A surface crowded with lysines and arginines poses an awkward chemical problem: its side chains are flexible, charged and comfortable in water, and a binder has to compensate for the water it displaces. This site, on a DUF4878 domain-containing protein from Shewanella, mixes such residues with serines and hydrophobic patches.

The target: MMLRYISLIPLFWFSPLLAAPDSILSERCLATFEFIKTQDLDLFIAEMPFTPSKTEKARSAKVLQRAHQKWFVKEKINNIEVGEISYQQPSTAKQEKYGALNQARVKLTVVGENYNSRVSCNFIQTKDGWFLSSLP

The starting design, a 66-residue, three-helix minibinder: NKMSEDEMEDFVSEKVADDFDMLEQAIILDAVDEAVEETGELLTKEEVEKIVEEAAAEIVEKYKNA

Here is the predicted structure of the unmutated complex.
Amino acid sequence: MMLRYISLIPLFWFSPLLAAPDSILSERCLATFEFIKTQDLDLFIAEMPFTPSKTEKARSAKVLQRAHQKWFVKEKINNIEVGEISYQQPSTAKQEKYGALNQARVKLTVVGENYNSRVSCNFIQTKDGWFLSSLP
Amino acid sequence: NKMSEDEMEDFVSEKVADDFDMLEQAIILDAVDEAVEETGELLTKEEVEKIVEEAAAEIVEKYKNA
């Protein structure tokens, strides 16, 4: 008697788009270091909950340059540890300006050669998804 | 009792991120940087808190009047 059990692995019907928000937001927070490193302004703007004016785009470039100086000129990052994600009610201003429905803070510990930073990404949720409201 | 530049930047950013977007946070951080530049000295935590509160209040006031 020979019964060969063909293990029919159930197709994983789990959509990656339905992954828990925590893991997605942690991955997006870590990904900010890539466009900070390259100073990719278009990617940075694409993460924002608004379409910047010409003046706001210039300010965004300055924000991105400051972040680049902090993490890639004045520091050498040895490790990034993802910490807790917490959720808060967005401020009245964020609710009015962006239609914010929720807010998340992704905590990081960035272990540098010169300094160990405890920083966060902030994201807001709108009807259109999650958007970056603060860099680490 | 002075904060280092790294401590100050992390402190300011973490203090204001829940209430302000990143462009507004940059305005607040610039105000702290200007105070350091004017005095030529790093600031105590209390001095940083005062400047942050004043800059934040100005942003909120401008928002109300817009």

All structures here are computer models, and all binding outcomes are predictions drawn from them. Each variant changes the best design so far and is compared with it.

Do D10→Q, D19→N and D33→Y leave affinity intact? Binder D10 forms a salt bridge with target K70 and a hydrogen bond with S117. D19's backbone bonds to target S91, and D33 pairs with target R66.

Result: No, predicted affinity drops sharply. The replacements only graze the target, and binder E7 and E9 lose their contacts too. Removing three negative charges probably costs attraction to this positive surface.

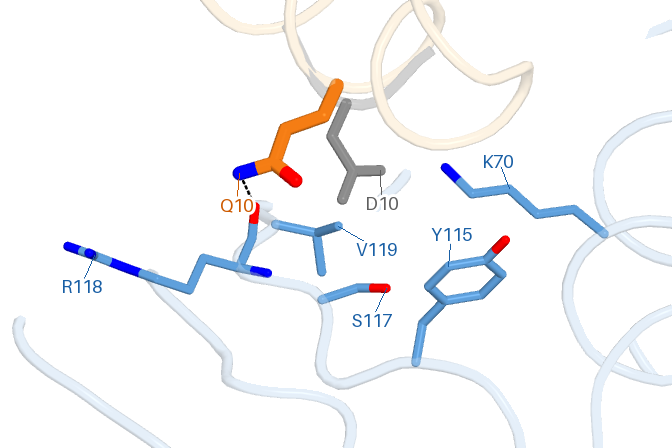
D10→Q near target K70, S117 and R118, with the old side chain gray, the new one orange and target residues blue. The close-ups each come from a single predicted structure, whose polar contacts are dashed; a bond that most other predictions lack is treated as absent in the text.

Are D6→Q, E14→R and Q25→E likely to strengthen binding? D6 rests on target Y115, and Q25 hydrogen-bonds to target S133 and S134. E14 pairs with target R105, lies against V119 and hydrogen-bonds to S120.

Result: No, they are predicted to weaken it. Q6 keeps its contact and E25 keeps one bond, but R14 trades the glutamate's network for a bond to target R118's backbone. Reversing the charge beside R105 is a plausible cause.

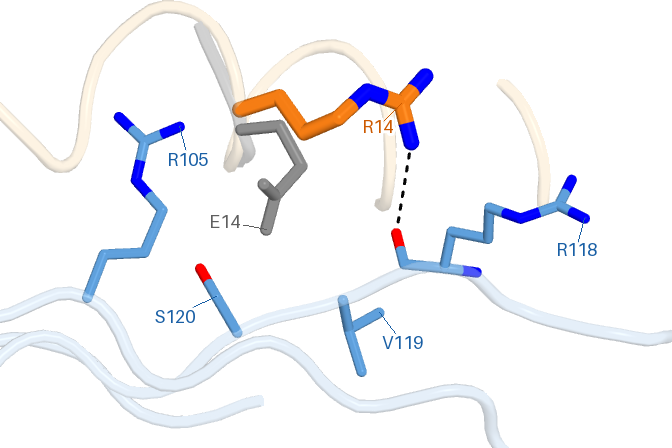
E14→R near target R105, R118 and S120.

How do D6→H, D21→P and E24→N affect binding strength? D6 touches target Y115, while D21 and E24 both pair with target K97. D21, in a loop, also hydrogen-bonds to target Y98.

Result: Predicted strength falls steeply. The model finds no reliable placement for the binder, so there are no new contacts to interpret. Losing both partners of K97, or constraining the loop with proline, could be responsible.

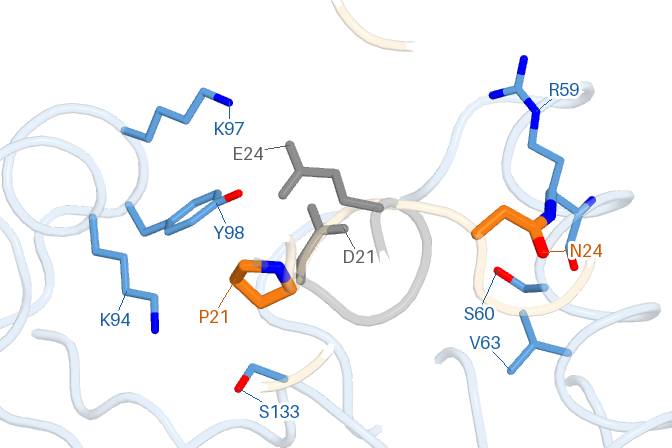
D21→P and E24→N with target K97, Y98 and S133.

Are E14→I, L29→Y and Y63→Q deleterious? E14 holds target R105 and S120, L29 leans on target R66, and Y63, in the third helix, meets target K97.

Result: Yes, severely so in the prediction. Y29 still touches R66, but I14 has no stable contact, Q63 merely brushes target A93, and binder D10 loses its original partners. Isoleucine's inability to replace glutamate's polar bonds probably contributes.

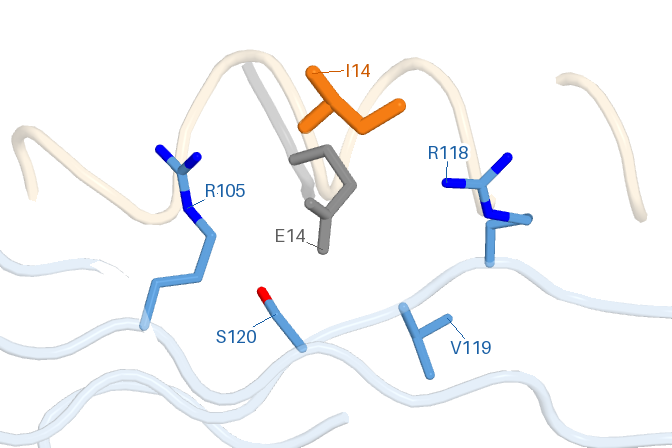
E14→I near target R105, V119 and S120.

D10→T, E14→S and Y63→M: keep or toss? The two acids tie the first helix to target K70, S117, R105 and S120, while Y63 lies against target K97.

Result: Toss; modelled binding is much worse. M63 settles on target A93, but neither T10 nor S14 finds a lasting partner. Short, neutral hydroxyl side chains seem poor substitutes for these carboxylates.

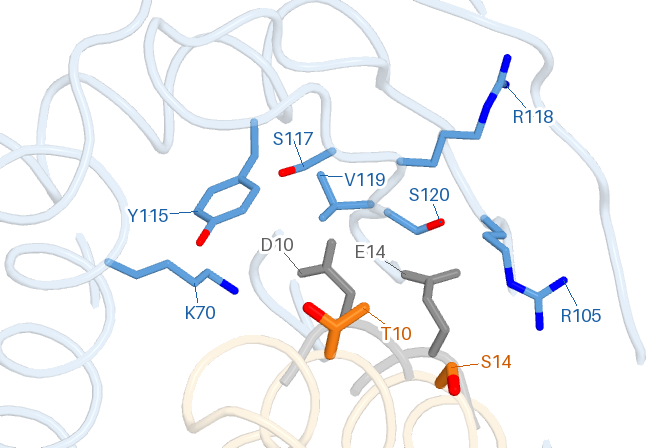
E14→S and D10→T near target K70, R105, S117 and S120.

Do E9→K, E14→S and D30→N bring a gain in affinity? E9 pairs with target R66 and touches K70, E14 pairs with target R105, and D30 just reaches R66.

Result: No, they greatly reduce predicted affinity. No trustworthy bound arrangement emerges. Removing three acids and adding a lysine presumably undermines the charge match.

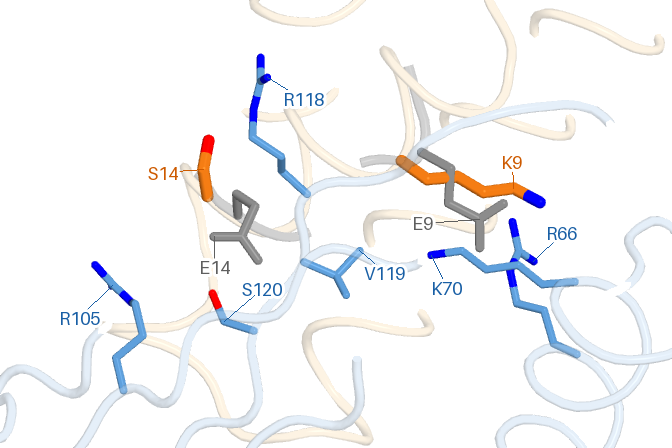
E9→K and E14→S with target R66, K70 and R105.

Does affinity survive D6→I, M22→S and D30→E? D6 touches target Y115, and D30 grazes target R66. M22 nestles against target F44 and L132 through S134, bonding backbone to backbone with S133.

Result: Predicted affinity actually increases, and all three changes carry forward. I6 touches target K70 as well as Y115. S22 keeps the backbone bond and adds a hydrogen bond to target L135's backbone, while the longer E30 pairs with target R59. Any of these could contribute.

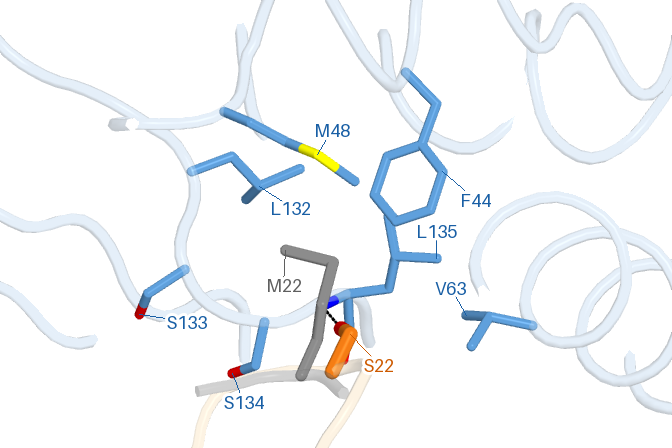
M22→S near target F44, S133 and L135.

Should we expect tighter binding from E5→W, M8→Y and E14→H? E5 now pairs with target K74, M8 skims target R66, and E14 retains its network around target R105 and S120.

Result: No, binding is predicted to be far weaker. W5 spreads over target R66, K70 and K74, Y8 has no consistent contact, and H14 bonds only to target R118's backbone. The added aromatic surface apparently cannot repay two lost salt bridges.

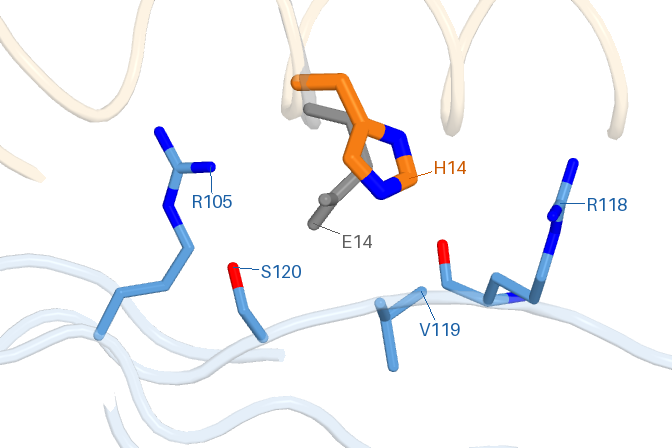
E14→H near target R105, R118 and S120.

What is the impact of E5→K, S22→M and Y63→R? E5 pairs with target K74, S22 bonds to target S133 and L135, and Y63 hydrogen-bonds to target K97.

Result: Predicted strength is about the same, and the changes are not kept. M22 regains its hydrophobic contacts, K5 sits near the like-charged target R66, and R63 moves to target A93. Gains and losses may cancel, or each may be small.

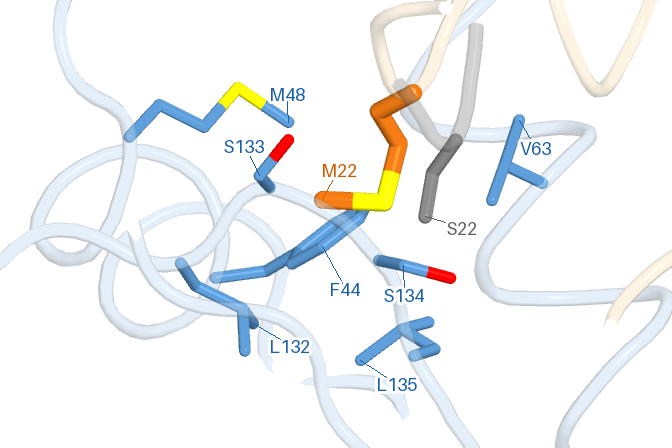
S22→M near target F44, V63 and L132.

Do E9→W, D21→Y and D33→Y harm binding? E9 and D33 both pair with target R66, and D21 engages target K97 and Y98.

Result: Yes, the predicted harm is large. All three rings find surfaces to lie on, with Y21 reaching target P49 and F50. But three salt bridges vanish, along with that of binder E30, suggesting that charge pairing outweighs this extra packing.

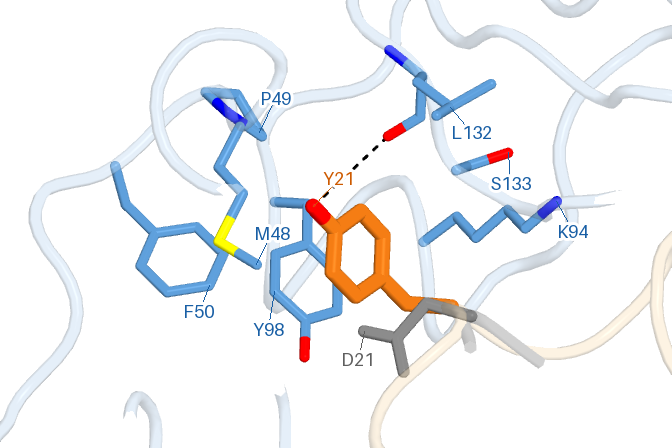
D21→Y near target P49, F50 and Y98.

A17→S, F20→E and L23→Y: worth keeping? A17 and F20 make only glancing contacts, including target K94 and S134. L23 fits against target E56, R59 and S60.

Result: Toss them; computed binding worsens greatly. Yet S17 hydrogen-bonds to target R105 and N122, E20's backbone to target S134, and Y23 to R59. These gains do not explain the decline, though leucine's lost fit and binder Y63's lost bond to target K97 may matter.

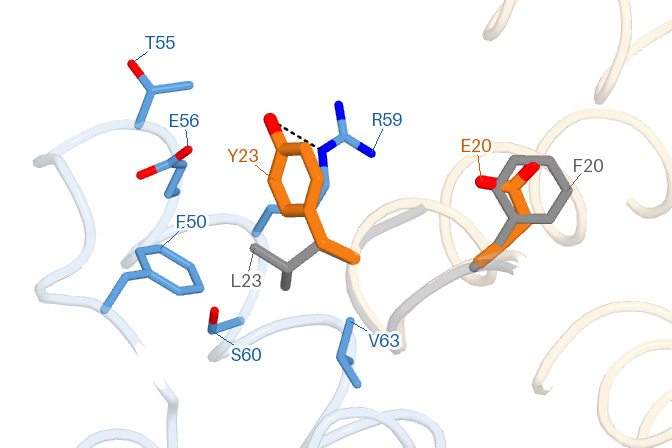
L23→Y and F20→E with target E56, R59 and S60.

Is E9→D with D18→A and L23→F a gain-of-affinity combination? E9 pairs with target R66, D18 pairs with target R105 and bonds to N122, and L23 rests on target E56, R59 and S60.

Result: No, it reduces predicted affinity. D9 pairs with both R66 and target K70, and F23 reaches target M48 and F50. However, A18 retains only a backbone bond to target K94, and binder E30 releases R59. Those losses probably outweigh the gains.

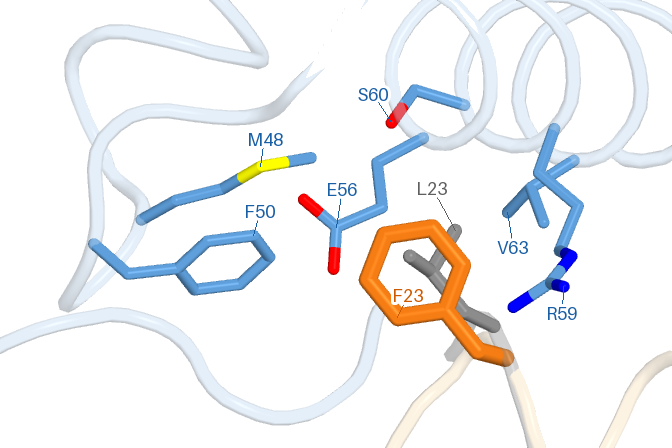
L23→F near target M48, F50 and R59.

Do D10→N, D19→E and L29→R preserve affinity? D10 engages target K70, S117 and V119, D19 brushes target K94, and L29 leans on target R66.

Result: Yes, predicted affinity is essentially intact, though the variant is not adopted. N10 hydrogen-bonds to K70 and S117, perhaps covering for the missing charge. E19 remains peripheral, and R29 lies against R66 despite their like charges.

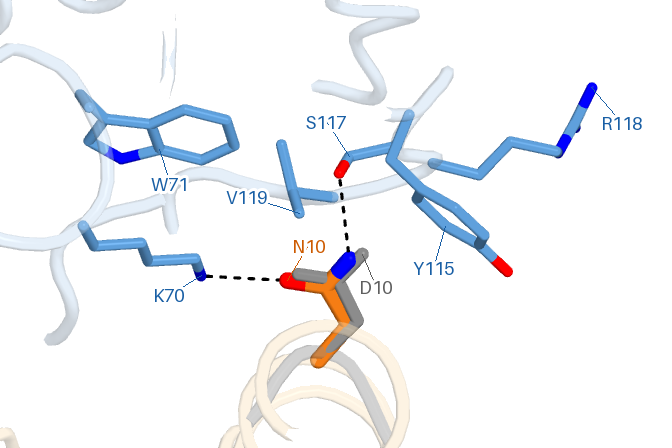
D10→N near target K70, S117 and V119.

Are D19→E, Q25→I and A26→L likely to strengthen binding? The old residues make only faint contact with target K94, S134 and V63, respectively.

Result: Yes, stronger binding is predicted, and all three carry forward. L26 fits against target R59, K62 and V63, E19's backbone bonds to target S91, and I25 remains marginal. Leucine plausibly fills space that alanine left open, although its effect is not isolated.

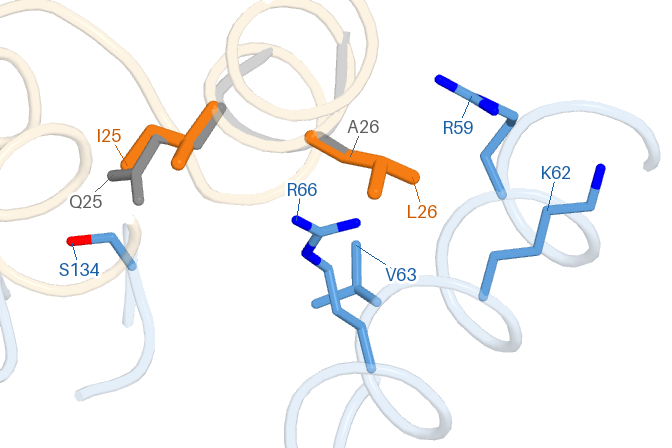
A26→L and Q25→I near target R59, K62, V63 and S134.

What do S13→T, F20→H and Y63→R do to binding strength? S13 has no regular partner, F20 skims target K94 and S134, and Y63 both touches and hydrogen-bonds to target K97.

Result: Modelled strength hardly moves, so the best design so far stays. T13 and H20 make slight contact, R63 shifts to target A93, and binder E24 loses its salt bridge with K97. This edge of the interface appears tolerant.

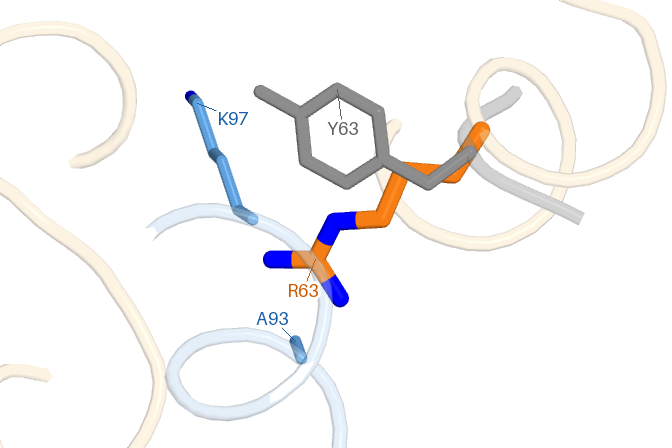
Y63→R near target A93 and K97.

Are E5→D, E9→D and K62→A deleterious? E5 pairs with target K74 and E9 with target R66, while the binder's K62 makes no persistent contact.

Result: No, they are predicted to be neutral, and are not retained. Both shorter acids keep their salt bridges, D9 adds one with target K70, and A62 stays uninvolved. Charge seems to matter more than length at these two acidic positions.

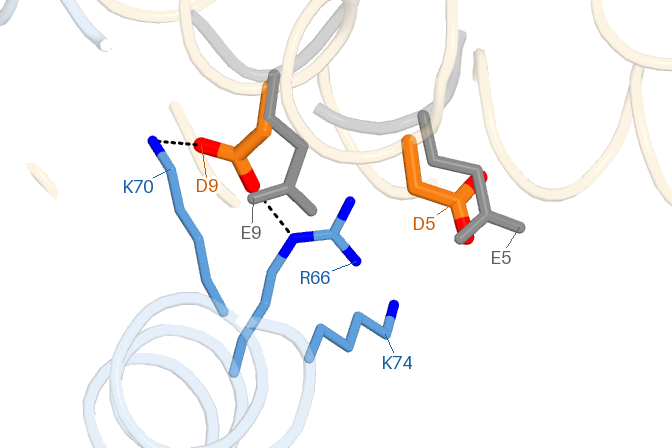
E9→D and E5→D near target R66, K70 and K74.

The best design overall combines D6→I, D19→E, M22→S, Q25→I, A26→L and D30→E. Its interface is confidently modelled, and it is predicted to bind far better than the start.

Its sequence: NKMSEIEMEDFVSEKVADEFDSLEILIILEAVDEAVEETGELLTKEEVEKIVEEAAAEIVEKYKNA

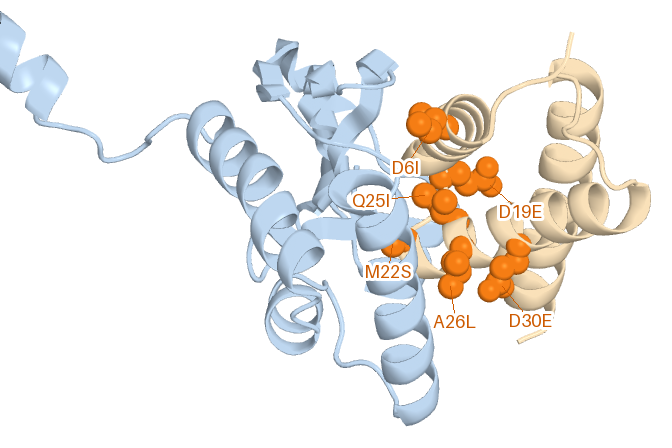
The final complex, with the target pale blue, the binder pale orange and side chains that differ from the start as orange spheres.

Against this target, the predictions favor acids placed opposite its basic residues. The strongest case is binder E14, which engages target R105 and S120: every variant replacing it fares worse, although always alongside other changes. Binder D18 shares R105, D21 pairs with target K97, E30 with target R59, and E9 and D33 with target R66. Binder positions 5 and 9 accept either acid, and position 10 accepts aspartate or asparagine, both able to bond to target K70 and S117.

On the binder's second helix, the predictions favor leucines at 23 and 26, against the target helix bearing R59 and V63. Position 22 can be serine or methionine, each preserving the backbone bond to target S133. Avoid stripping several acids at once, reversing the charge opposite R105, or trading salt bridges for aromatic bulk.